# Shaping a minibinder for a bacterial COQ10 START domain protein

Target, a bacterial coenzyme Q-binding protein COQ10 START domain-containing protein: MSEKIAVKGDWLVHADRAAVYAIISDFERMPEHFPRIAHAMKLLKREGQLLTLEAQAASFGKYFPKVKIKLEVELLPDRGYRCQTHNLSFNTRGDEELLLSDAPEGTRIEYTYYVALQYPLFLPLYAWLTRKLALPFWKHSFIDRLEEILNPQPR

Starting binder, 68 residues in three helices: QRRSRELLREFREVLREALKRADEDDSVSRDFLQPLYSAFQFIAESGDEEAIREFEEQIKEFKKYLRQ

Here is the predicted structure of the unmutated complex.
């Protein structure tokens, strides 16, 4: 059994849950909404709430080369999504869950991402890099961007 | 910066030892190693003294890990 890296986030976005869901669930427009993360997104298959996509994206931040990722998404209407990823460049697999809930000032986002590393001997180095570089990059590139989309004229 | 070059030299030596250990069971691809090294190089060359100090500690911890 290979060891996994867990990346967790807990954030607040100042918009109602339906508005947040409308943006985060629109995977095909991810390059438009989140250009720091995704450069291209191609829908391969749709079966109701199940999506299969292929992306060209940044994996953990701008310091990594762009990668090709296959995504298997389960949309959870108005609640978030689950996603299985296969990063074809690093040959890593991950499980991602993003869940939305109401909060007094907007929407709470609970994010969990587990990834297994092809070369487990290097896991301690990779885990440290992930937490030091990738998580702040993700917060900036996804969460802060989402806030900008939903609140383009801050008070 | 002279200090960042010395730090990266030590890191390369540690990576070389890790590669020897891994090479018996599987080959580690360049497509994995190059972005890993580049991320640590960015930190070493960042001028962020706290990040550089943390990297020095990661080298020490990784050496211990390799010895088991």

The target site is largely hydrophobic. A helical stretch presents Leu121, Phe122, Leu125, Trp128, Leu129, Lys132 and Leu133, and nearby loops add Tyr63, Phe90, Leu117 and Tyr119.

All structures and effects on binding here are computed, not measured. Each variant is built on and compared with the baseline, the best design so far. Residues are the binder's unless assigned to the target.

## L36E, I43V, E54P

True or false: this variant and the baseline bind about equally?

Result: False; predicted binding is far worse, with no reliable pose. Glu36 puts a charge near hydrophobic target Phe122 and Leu129, Val43 shortens a side chain that met target Trp128, and Pro54 cannot keep the salt bridge to target Lys132. Any of these could be responsible.

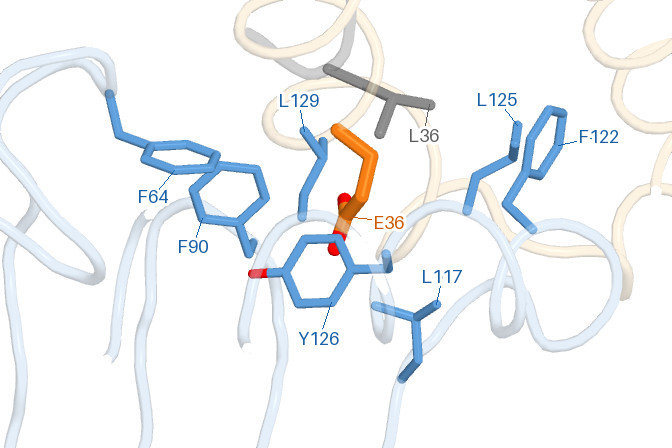
L36E laid onto the earlier pose near target Phe122, Tyr126 and Leu129, with the old side chain gray, the new orange and the target blue. In every panel, a dashed line is a polar contact in that particular model; the description keeps to bonds found in a majority of the models.

## E24I, D31N, F55A

Do these changes weaken binding?

Result: No, they are predicted to strengthen it, and all three join the baseline. In a loop, Ile24 packs against target Tyr119, where glutamate made no lasting contact. Asn31 only grazes target Ser89 and Phe90, while Ala55 sits against target Trp128, which phenylalanine hardly reached. Better hydrophobic fit may explain the gain.

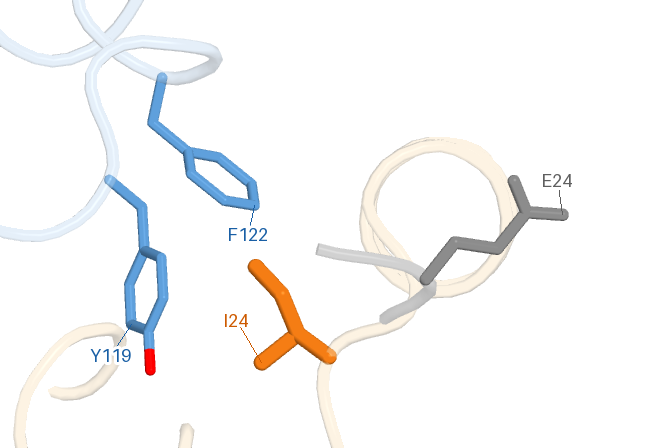
E24I beside target Tyr119 and Phe122, with the old binder laid onto the new pose.

## S38L, I43L, Y65R

If we swap these in, does the binder hold on differently?

Result: Yes, its predicted hold weakens. Leu38 cannot form serine's hydrogen bond to the target Tyr63 backbone. In helix 3, Arg65 gives up tyrosine's packing on target Leu121 and bonds to the target Pro120 backbone instead. Leu43 keeps isoleucine's contacts, making the other two likelier causes.

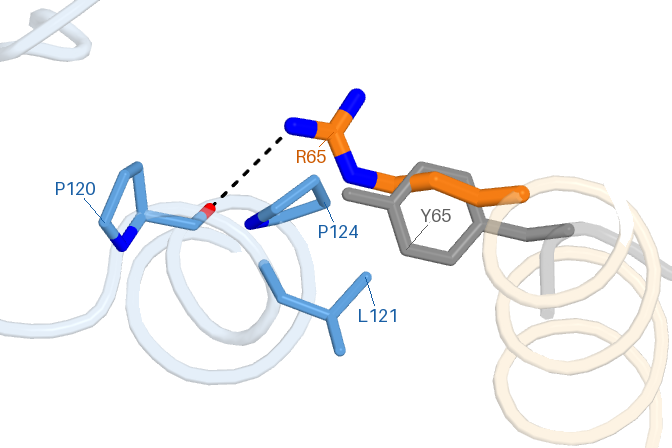
Y65R near target Pro120, Leu121 and Pro124.

## V28A, P35H, I43L

Gain, loss or no change?

Result: About no change in predicted binding, so the baseline stays. In helix 2, His35 trades proline's contact with target Tyr126 for target Phe60 and Phe64, keeping Phe90. Ala28 also meets target Phe90, and Leu43 adds target Lys132. Phe32 loses several contacts, perhaps cancelling these gains.

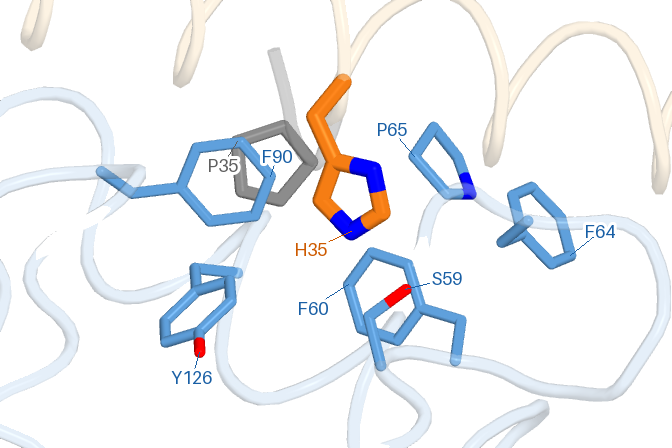
P35H among target Phe60, Phe64 and Phe90.

## V28A, F32L

True or false: this variant matches the baseline?

Result: False; it is predicted to bind worse. Ala28, like valine, only brushes target Tyr119. Leu32 keeps a backbone hydrogen bond to target Tyr126 but stops packing against that residue and target Gln118. The smaller side chain may underfill this spot.

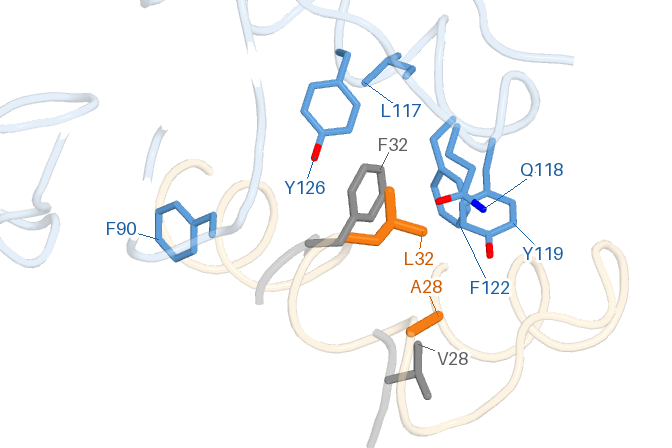
F32L and V28A near target Tyr119, Phe122 and Tyr126.

## A18E, S38A, L66Y

Do these changes weaken binding?

Result: Yes, severely in the prediction, which finds no dependable pose. Glu18 brings charge where alanine met target Phe122, Ala38 lacks the hydroxyl that bonded to target Tyr63, and Tyr66 adds bulk where leucine met target Leu121. Their effects cannot be separated.

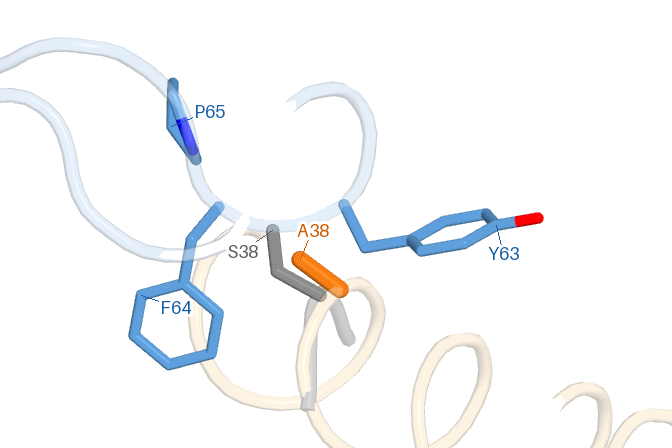
S38A beside target Tyr63, Phe64 and Pro65.

## F32L, L36M, Q58I

Does swapping these in alter the binder's hold?

Result: Yes, the modelled hold is far weaker. Leu32 loses phenylalanine's packing and its backbone bond to target Tyr126. Met36 reaches more of the target helix than leucine, and Ile58 stays on target Trp128, but apparently neither compensates.

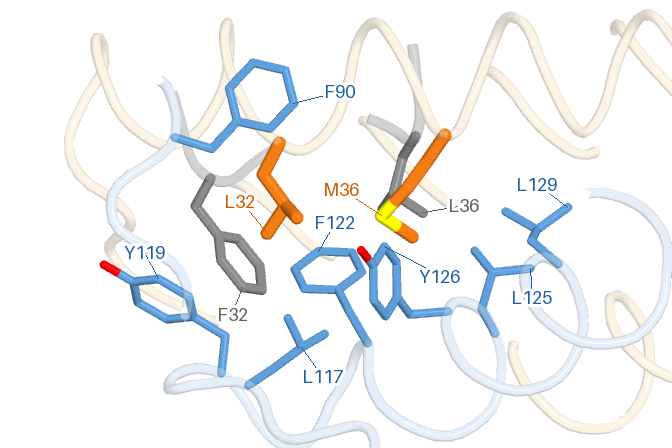
F32L and L36M near target Tyr119, Phe122 and Tyr126.

## F32W, L33M, A39V

Gain, loss or no change?

Result: A large predicted loss, with no trustworthy pose. All three remain hydrophobic, but Trp32 and Val39 are bulkier, and Met33 reshapes a contact with target Phe122. Crowding is plausible, for instance where Ala39 met target Leu129.

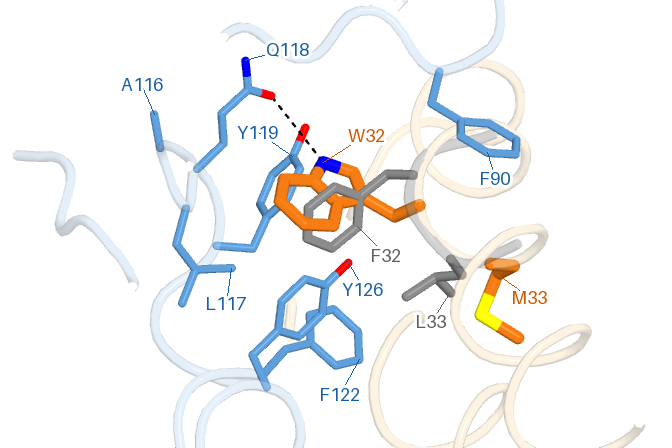
F32W and L33M near target Tyr119, Phe122 and Tyr126.

## L19W, F32W

True or false: binding stays about the same?

Result: False; it is computed to be far worse. In helix 1, Trp19 is as marginal to target Phe122 as leucine was. Trp32 keeps only target Tyr119 among phenylalanine's partners, suggesting that the larger ring fits poorly.

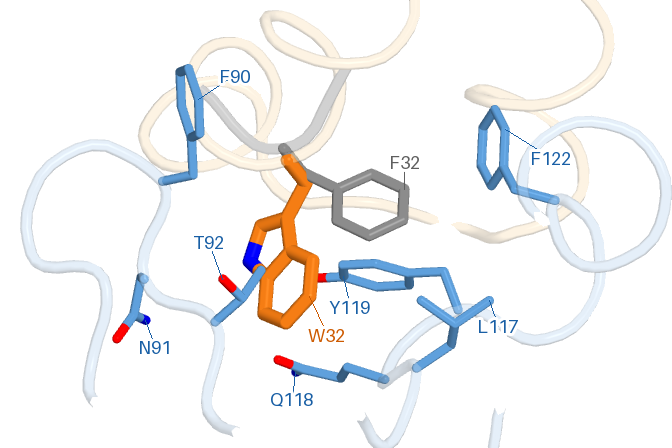
F32W near target Phe90, Tyr119 and Phe122.

## F32L, E61D

Does this pair weaken binding?

Result: Yes, according to the prediction. Neither acid at position 61 holds a contact with the target. Leu32 again stops packing on target Gln118 and Tyr126, which suggests that this baseline prefers phenylalanine.

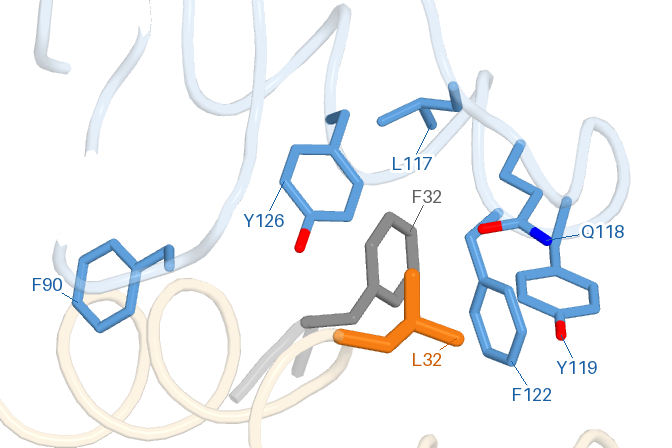
F32L near target Gln118, Tyr119 and Tyr126.

## Q41K, Q58N

With these swapped in, does the binder hold on differently?

Result: Yes, it is predicted to lose much of its hold. Lys41 drops glutamine's contact with target Tyr63, while the shorter Asn58 still meets target Trp128. Phe32 also loses its backbone bond to target Tyr126, so the damage may be partly indirect.

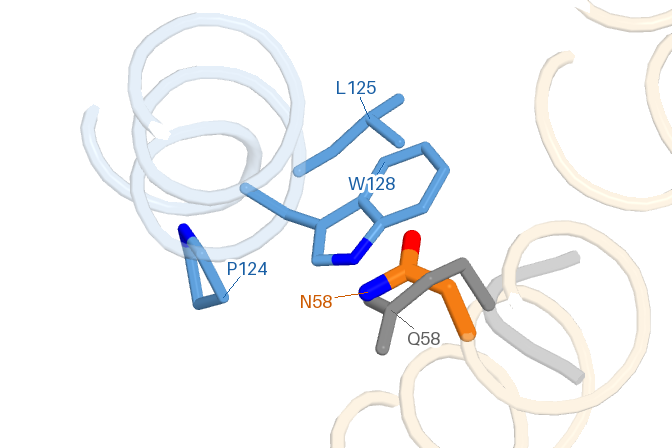
Q58N near target Pro124, Leu125 and Trp128.

## Q41Y, Q58F

Gain, loss or no change?

Result: A predicted loss. Phe58 extends from target Trp128 to target Pro124 and Leu125, but Tyr41 leaves target Tyr63 and Phe32 separates from target Tyr126. Extra packing in one place may cost the fit elsewhere.

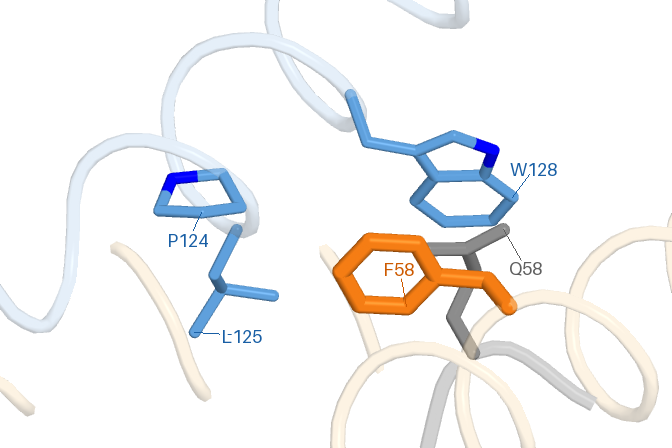
Q58F against target Pro124, Leu125 and Trp128.

## A22L, P35H

True or false: this variant and the baseline bind about equally?

Result: False; predicted binding improves, and both changes join the baseline. Leu22 in helix 1 reaches target Tyr119 and Phe122, which alanine did not. His35 again meets target Phe60, Phe64 and Phe90, a cluster suited to its flat ring. Since His35 appeared earlier without a net gain, the pairing may matter.

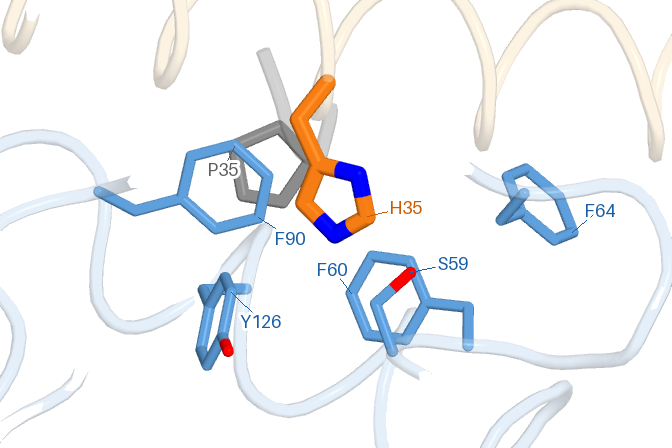
P35H beside target Phe60, Phe64 and Phe90.

## A18N, F62S

Do these changes weaken binding?

Result: Yes, the predicted drop is large. Asn18 places a polar amide against target Phe122, and Ser62 in helix 3 loses phenylalanine's packing on target Leu121 and Phe122. Both probably leave this hydrophobic patch poorly matched.

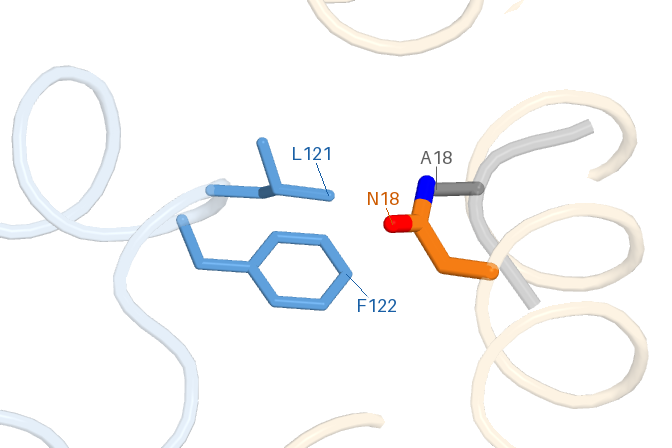
A18N beside target Leu121 and Phe122.

## D26E, S29L

Does this swap alter the binder's hold?

Result: Yes, the computed hold is much weaker. Loop residue 26 only skims target Tyr119 with either acid. Leu29 still packs on that tyrosine but loses serine's hydrogen bond to it, a likely contributor.

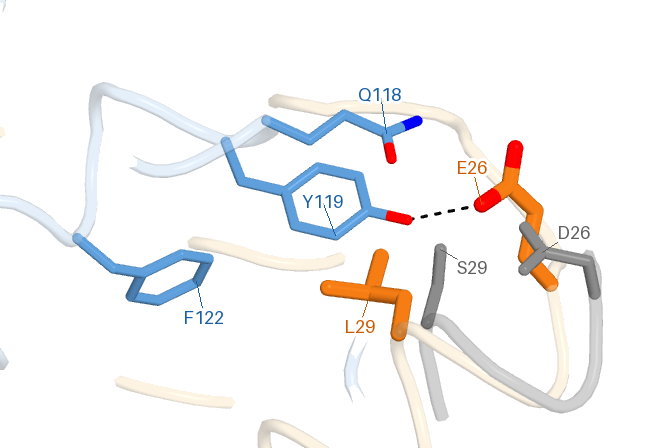
S29L and D26E near target Gln118, Tyr119 and Phe122.

## F42M, I43G

Gain, loss or no change?

Result: A large predicted loss. Met42 no longer reaches target Leu133, and Gly43 abandons isoleucine's packing on target Trp128, Lys132 and Leu133. Glycine may also destabilize helix 2.

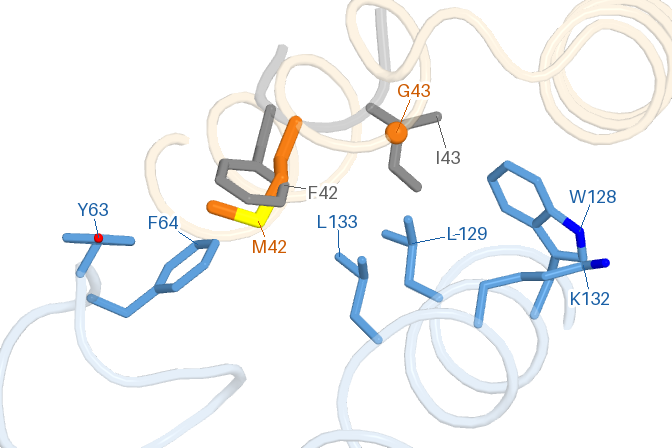
F42M and I43G near target Phe64, Trp128 and Leu133.

## S4A, Q41K

True or false: this variant matches the baseline?

Result: True; predicted binding is about equal, and the baseline stays. Neither position has a lasting target contact before or after. Gln41 has already left target Tyr63 in this baseline, which may explain why lysine is tolerated here.

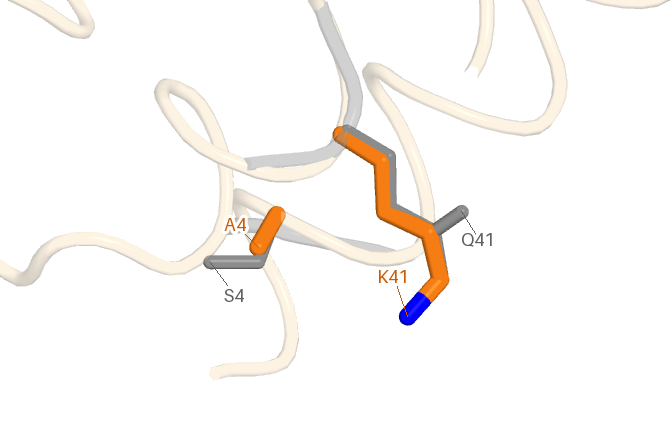
S4A and Q41K, with no target residue close enough to draw.

## F32L, F62P

Does this pair weaken binding?

Result: No, it is predicted to strengthen it, and both changes are kept. Leu32 retains target Phe90, Thr92 and Leu117, exchanging target Phe122 and Tyr126 for Tyr119. Position 32 sits differently in this baseline, which may be why leucine now works. Pro62 preserves the packing on target Leu121 and Phe122 that serine lost. Proline usually disrupts helices, and the contacts do not fully explain the gain.

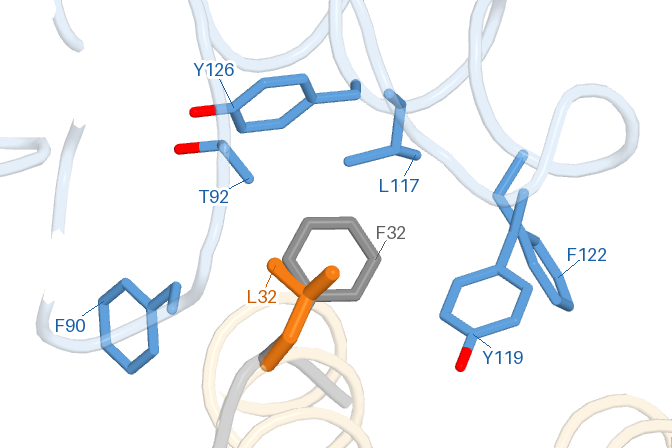
F32L near target Phe90, Thr92, Leu117 and Tyr119.

## The final design

The best design carries E24I, D31N, F55A, A22L, P35H, F32L and F62P. It has a confidently modelled interface and is predicted to bind far better than the start.

Final binder: QRRSRELLREFREVLREALKRLDIDDSVSRNLLQHLYSAFQFIAESGDEEAIREAEEQIKEPKKYLRQ

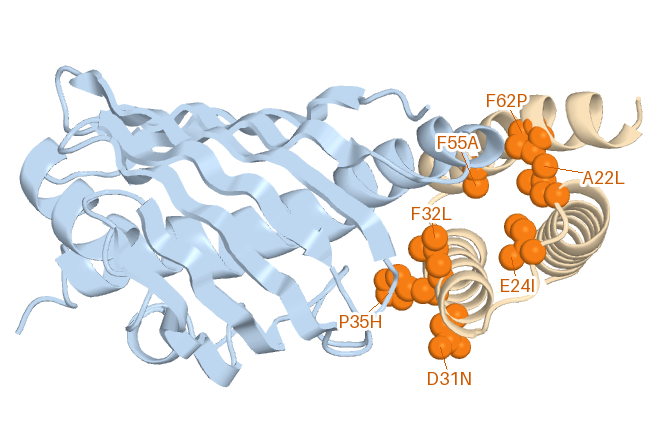
The whole final complex, with the target pale blue, the binder pale orange and the changed side chains as orange spheres.

## What this target wants

The predictions favor nonpolar cover for the target helix. Ala18, Leu33, Leu36, Pro62 and Leu66 surround target Leu121 and Phe122, while Phe40, Ile43 and a small Ala55 meet target Trp128. At the target loops, they favor hydrophobic Ile24 on target Tyr119 and the His35 ring among the target's phenylalanines. Position 32 suits phenylalanine or leucine, depending on its surroundings.

The favored polar contacts are Ser29's hydrogen bond to target Tyr119 and Glu54's salt bridge to target Lys132.

The predictions argue against charged or polar replacements at 18, 36 and 62, tryptophan at 32, glycine at 43, and replacing Gln58. Because every change came with others, these preferences remain inferences.